Side-chain swaps in a nanobody against a Pedobacter response regulator

The target was a response regulator from Pedobacter, possibly a single domain of the full protein. Its binding site combined a helical surface with an adjacent loop, mixing hydrophobic side chains with several acidic ones.

Target sequence: MKKNIYVVEDNDDIRELVHYLLESEGYEVEAFANVSDFEQKFELIKPDALVLDIMLPDGNGMDLCNKIKANASTENMPILLMSANTNALYINKKSTANDFISKPFDIDEFVQKVAKILA

Starting nanobody (VHH): QVQLVESGGGLVQTGGSLRLSCAASGRTSSLWTMGWFRQAPGKEREFVSSIFVSVGATFYANSVKGRFTISRDNAKNTVYLQMNSLKAEDTAVYYCAATEPRDRSFSDPAEFAYWGQGTQVTVSS

All structures and binding outcomes here were predicted by computer, and none was measured. Residues are numbered sequentially along each chain, without an antibody numbering scheme.

At the start, the binder's CDR2 lay against target D13, I14 and L17 and the stretch from F105 to D108. CDR3 reached target E16, Y20 and L21, while framework K65 formed a salt bridge with target D108. Every swap was in the binder, and each mutant was built on and compared with the current lead, initially the starting design.

The first mutant was F52H+D103P. In CDR2, F52 had rested on target L17 and I107, while D103 in CDR3 had no stable contact. The pair outperformed the start in silico and became the current lead. H52 kept only L17, and the P103 backbone hydrogen-bonded to target Y20. Binder V55 and F106 gained contact with L17, and R102 replaced R104 as the salt-bridge partner of target E16. Proline may have steadied CDR3 while removing a negative charge near an acidic site, though neither swap was tested alone.

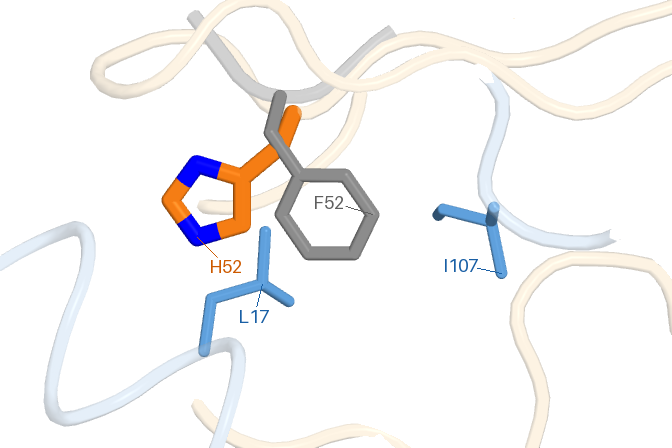
F52H beside target L17 and I107, with the old side chain gray, the new one orange and target residues blue. Dashes in these pictures mark polar contacts in a single prediction; the discussion ignores those that don't recur across predictions.

H52F+V55K changed two CDR2 residues touching target L17, with V55 also meeting D13 and I14. Predicted binding was far weaker, and no reliable pose emerged. Since the starting design had accommodated phenylalanine, the likelier problem was a charged lysine at a largely hydrophobic contact.

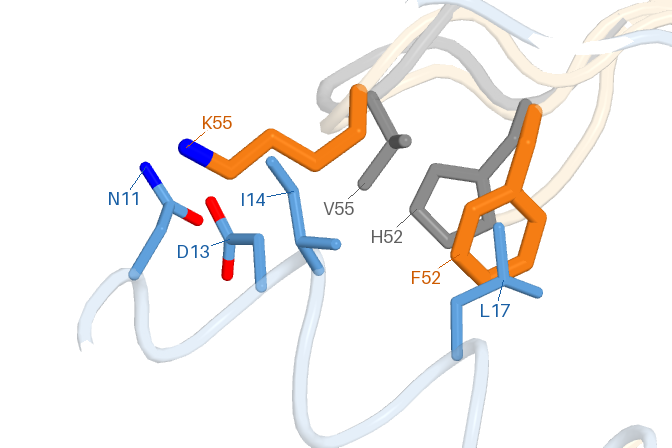
V55K and H52F overlaid on the lead's pose, with target N11, D13, I14 and L17.

In G56E+R102H, the glycine had grazed target P104 and F105, and the arginine had paired with E16. This mutant underperformed heavily in silico. E56 lay against P104, and H102 offered E16 a hydrogen bond in place of the salt bridge. Both swaps made the binder more negative, which probably suited the acidic site poorly.

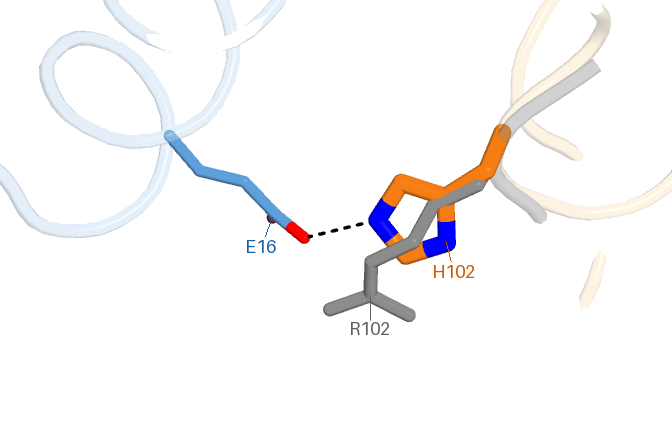
R102H beside target E16.

T58D altered a CDR2 residue whose backbone hydrogen-bonded to the backbones of target F105 and I107. It was predicted to bind much more weakly. Those bonds survived, but the new carboxylate sat close to target D106, suggesting charge repulsion.

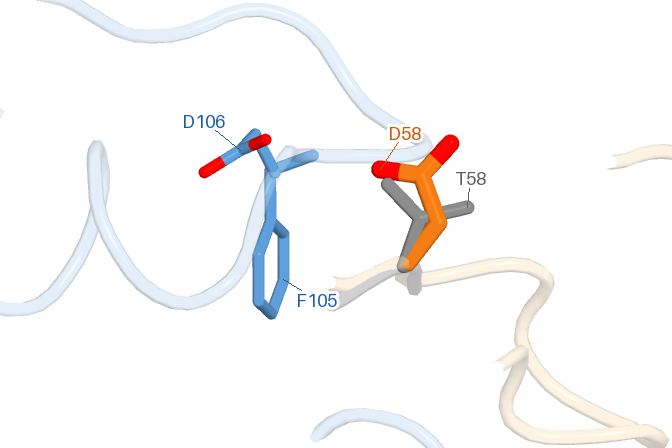
T58D with target F105 and D106.

W32I+T58G replaced the same threonine along with a CDR1 tryptophan that lay on target E16 and Y20. The mutant fell far below the lead in silico and could not be placed with confidence. Glycine may have loosened the paired backbone just as the aromatic contact was removed.

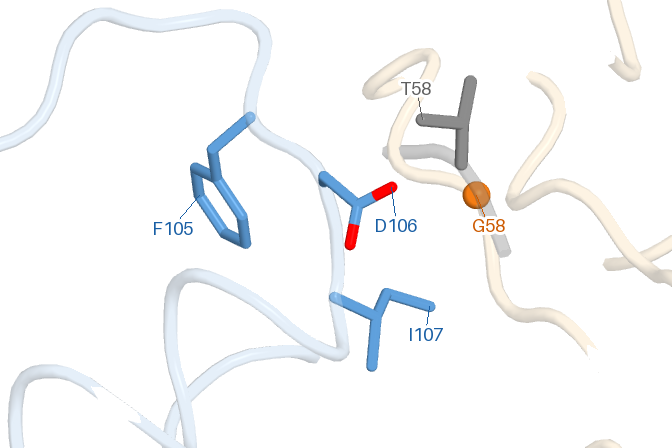
T58G with target F105, D106 and I107.

H52L+P103L put leucines at the contact with target L17 and at the residue whose backbone bonded to Y20. Much weaker binding was predicted, without a dependable pose. Losing proline's restraint on CDR3 was one possible cause, but the two effects could not be separated.

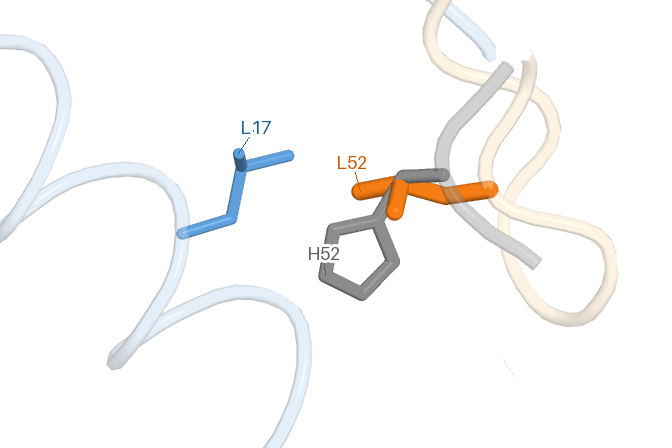
H52L beside target L17.

W32I+A57L exchanged the tryptophan on target E16 and Y20 and a CDR2 alanine nestled against F105 and I107. It underperformed by a wide margin in silico. The complex was uncertain, although leucine may have been too large for the space occupied by alanine's methyl group.

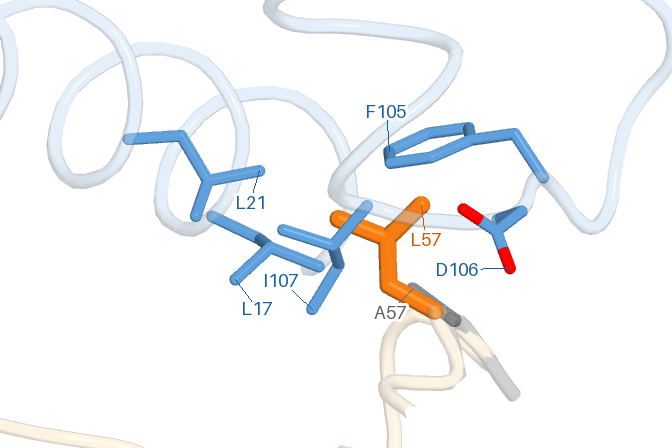
A57L overlaid on the lead's pose, with target L17, L21, F105, D106 and I107.

In H52L+F59H, the histidine had touched target L17, and the CDR2 phenylalanine had covered I107 and D108. Predicted binding weakened sharply. L52 still met L17, but H59 only brushed its partners, and binder W32, S54 and V55 lost their packing against target Y20, D13 and L17, respectively. A smaller, more polar ring probably covered I107 less well, though either swap could have shifted the interface.

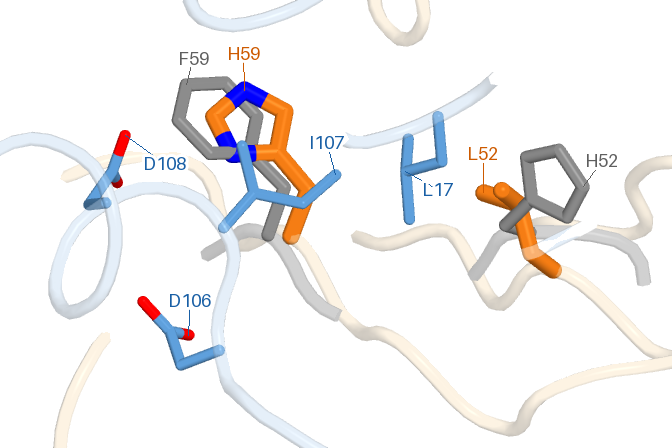
F59H and H52L with target L17, D106, I107 and D108.

G56I+S105Y enlarged two lightly engaged residues, the CDR2 glycine near target P104 and F105 and a CDR3 serine near Y20. The mutant was predicted to bind far more weakly and had no trustworthy pose. Added bulk, or a turn that needed glycine, might explain this, and either would also fit the earlier mutant containing G56E.

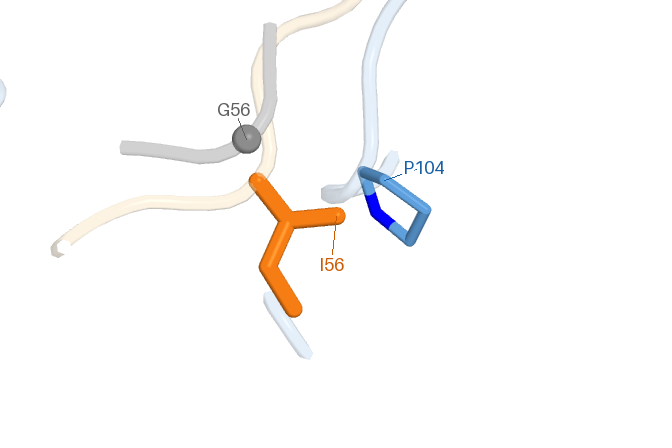
G56I beside target P104.

A57Y changed only the alanine against target F105 and I107. In silico it greatly underperformed the lead. No convincing complex formed, consistent with a space too tight for either tyrosine or leucine.

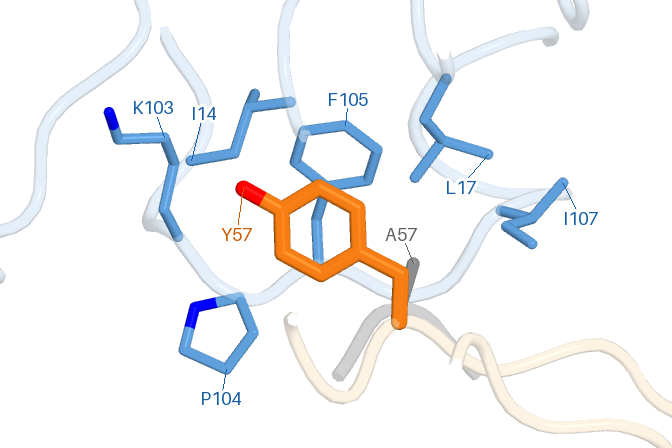
A57Y with target I14, L17, K103, P104, F105 and I107.

W32I by itself removed the indole ring from target E16 and Y20. It was predicted to bind more weakly. Isoleucine made no lasting contact, presumably lacking tryptophan's reach. The loss was smaller than in either double mutant containing this swap, implying that T58G and A57L had each added a cost.

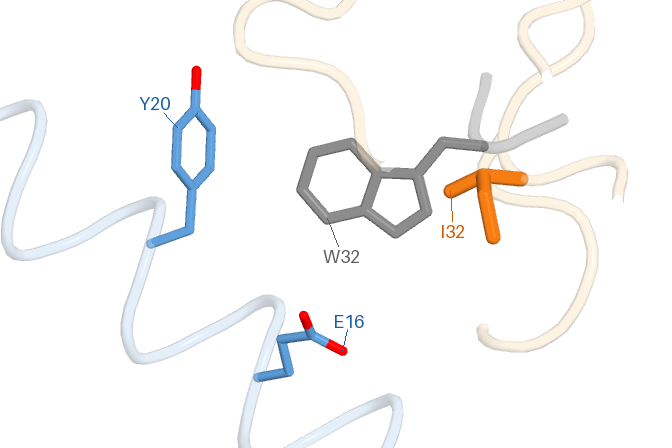
W32I with target E16 and Y20.

A57Y+T58S changed neighbors that engaged target F105 and I107, one by packing and the other through backbone bonds. The prediction was for much weaker binding, with no settled pose. A57Y alone had done likewise, so little could be learned about serine.

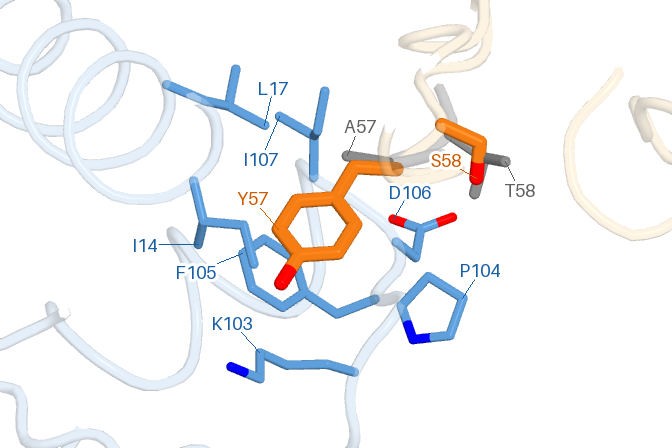
A57Y and T58S with target I14, L17 and K103 through I107.

S54L+T58K replaced a CDR2 serine resting on target D13 and the threonine paired with F105 and I107. It underperformed severely in silico, and its placement was unreliable. Lysine might have been expected to complement target D106, but leucine's bulk or the loss of threonine's preference for an extended backbone may have outweighed any attraction.

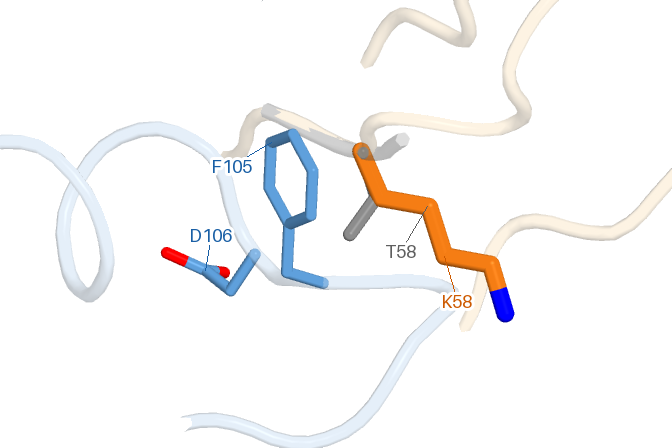
T58K overlaid on the lead's pose, with target F105 and D106.

P103A+R104E altered two CDR3 residues at target Y20, the proline bonded through its backbone and the arginine in only glancing contact. Computed binding was far weaker. Both new residues made backbone hydrogen bonds to Y20, so the contacts did not explain the loss. A more flexible loop or the charge reversal near an acidic surface could have been responsible.

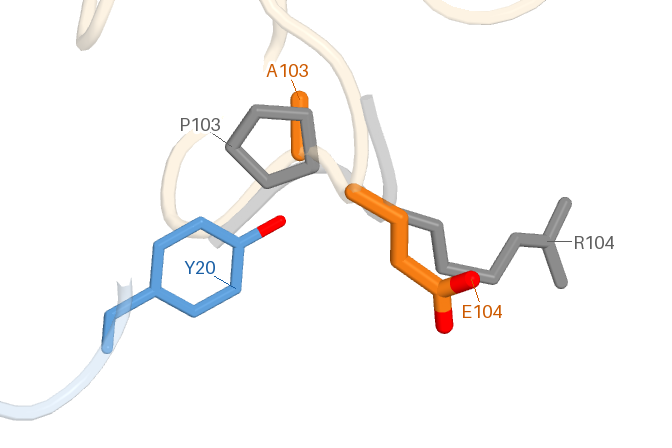
R104E and P103A beside target Y20.

S54A removed the hydroxyl from the serine against target D13. The mutant performed about as well as the lead in silico and was not carried forward. Alanine still touched D13, suggesting that a small side chain was sufficient there.

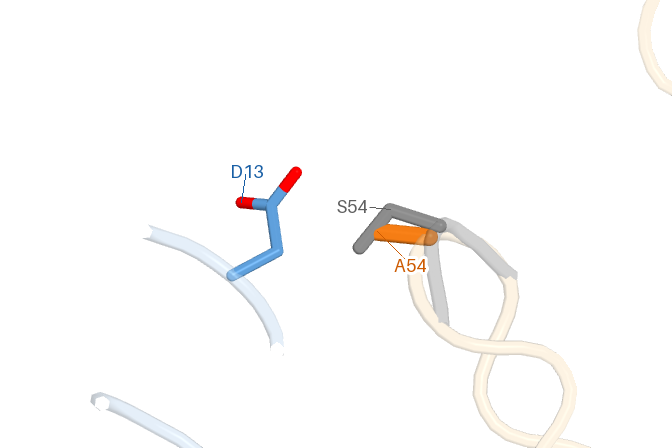
S54A beside target D13.

H52Y placed a larger ring at the contact with target L17. Predicted binding dropped steeply, leaving no credible pose. Phenylalanine and leucine had each fitted here in other designs, so tyrosine's extra length or its hydroxyl may have been hard to bury.

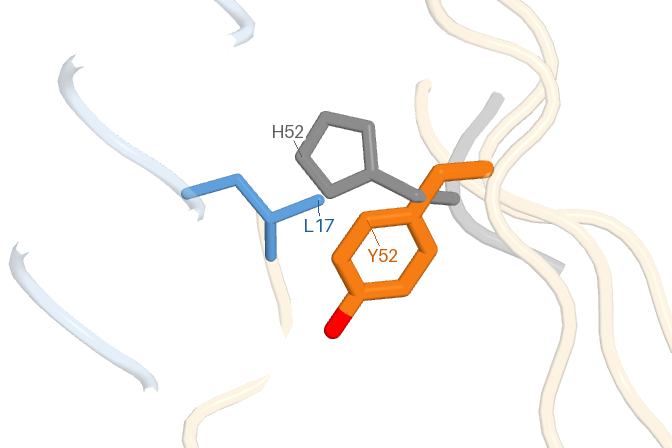
H52Y beside target L17.

F106L trimmed a CDR3 residue that spanned target L17, Y20, L21 and I107. This mutant was predicted to bind more tightly and became the current lead. Leucine retained only Y20 and I107, so added contact did not account for the gain. The smaller hydrophobic side chain may have let the neighboring loops settle more comfortably.

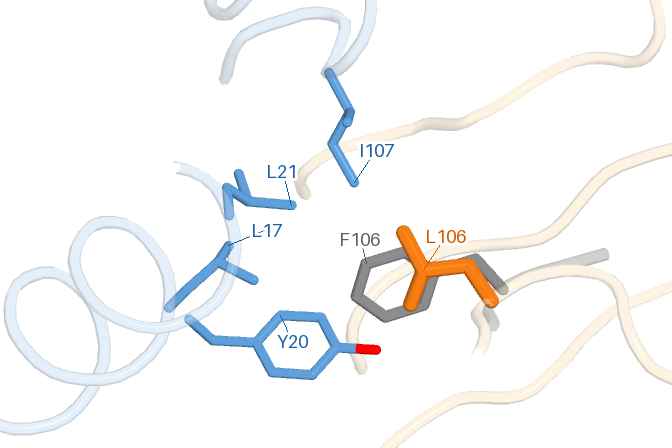
F106L with target L17, Y20, L21 and I107.

P103V+L106S replaced the proline bonded to target Y20 and the new leucine on Y20 and I107. It markedly underperformed the lead in silico, falling far behind and yielding no secure pose. Serine probably gave up needed hydrophobic contact, and valine may have lost the loop shape set by proline.

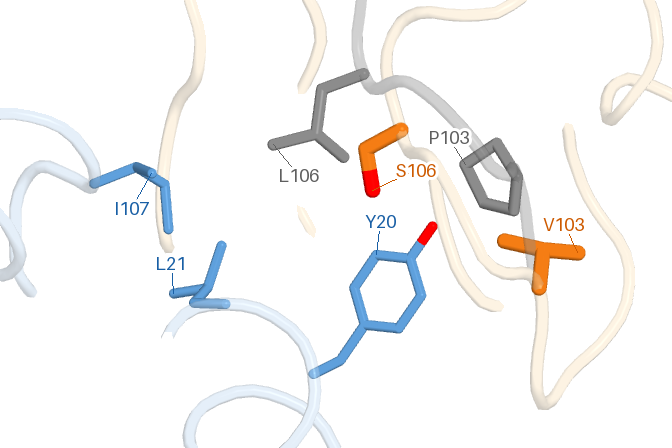
L106S and P103V with target Y20, L21 and I107.

The best design overall was F52H+D103P+F106L, which was predicted to bind far more tightly than the start and had a confidently modelled interface.

Final sequence: QVQLVESGGGLVQTGGSLRLSCAASGRTSSLWTMGWFRQAPGKEREFVSSIHVSVGATFYANSVKGRFTISRDNAKNTVYLQMNSLKAEDTAVYYCAATEPRPRSLSDPAEFAYWGQGTQVTVSS

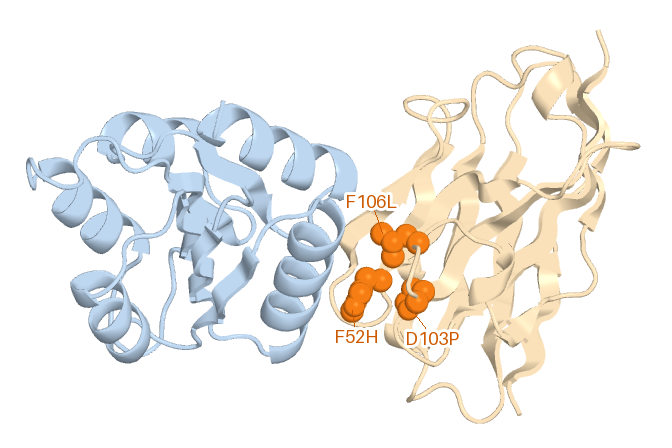
The whole final complex, with the target pale blue, the binder pale orange and side chains that differ from the start as orange spheres.

The predictions favor a binder that covers target L17, Y20 and I107 with closely fitting side chains and pairs its backbone with F105 and I107. In CDR2, that means threonine at 58 for the pairing, glycine at 56, alanine at 57, and serine or alanine at 54 against target D13. Binder V55 and F59 supply hydrophobic cover, a compact H52 rests on target L17, and framework K65 complements target D108. Around target Y20, the predictions favor tryptophan at 32, arginine at 102, proline at 103 and leucine over phenylalanine at 106, although only positions 32 and 106 among these were tested singly. They disfavor bulk at 56 and 57, tyrosine at 52, polar replacements for the hydrophobic contacts, and added negative charge facing this already acidic site.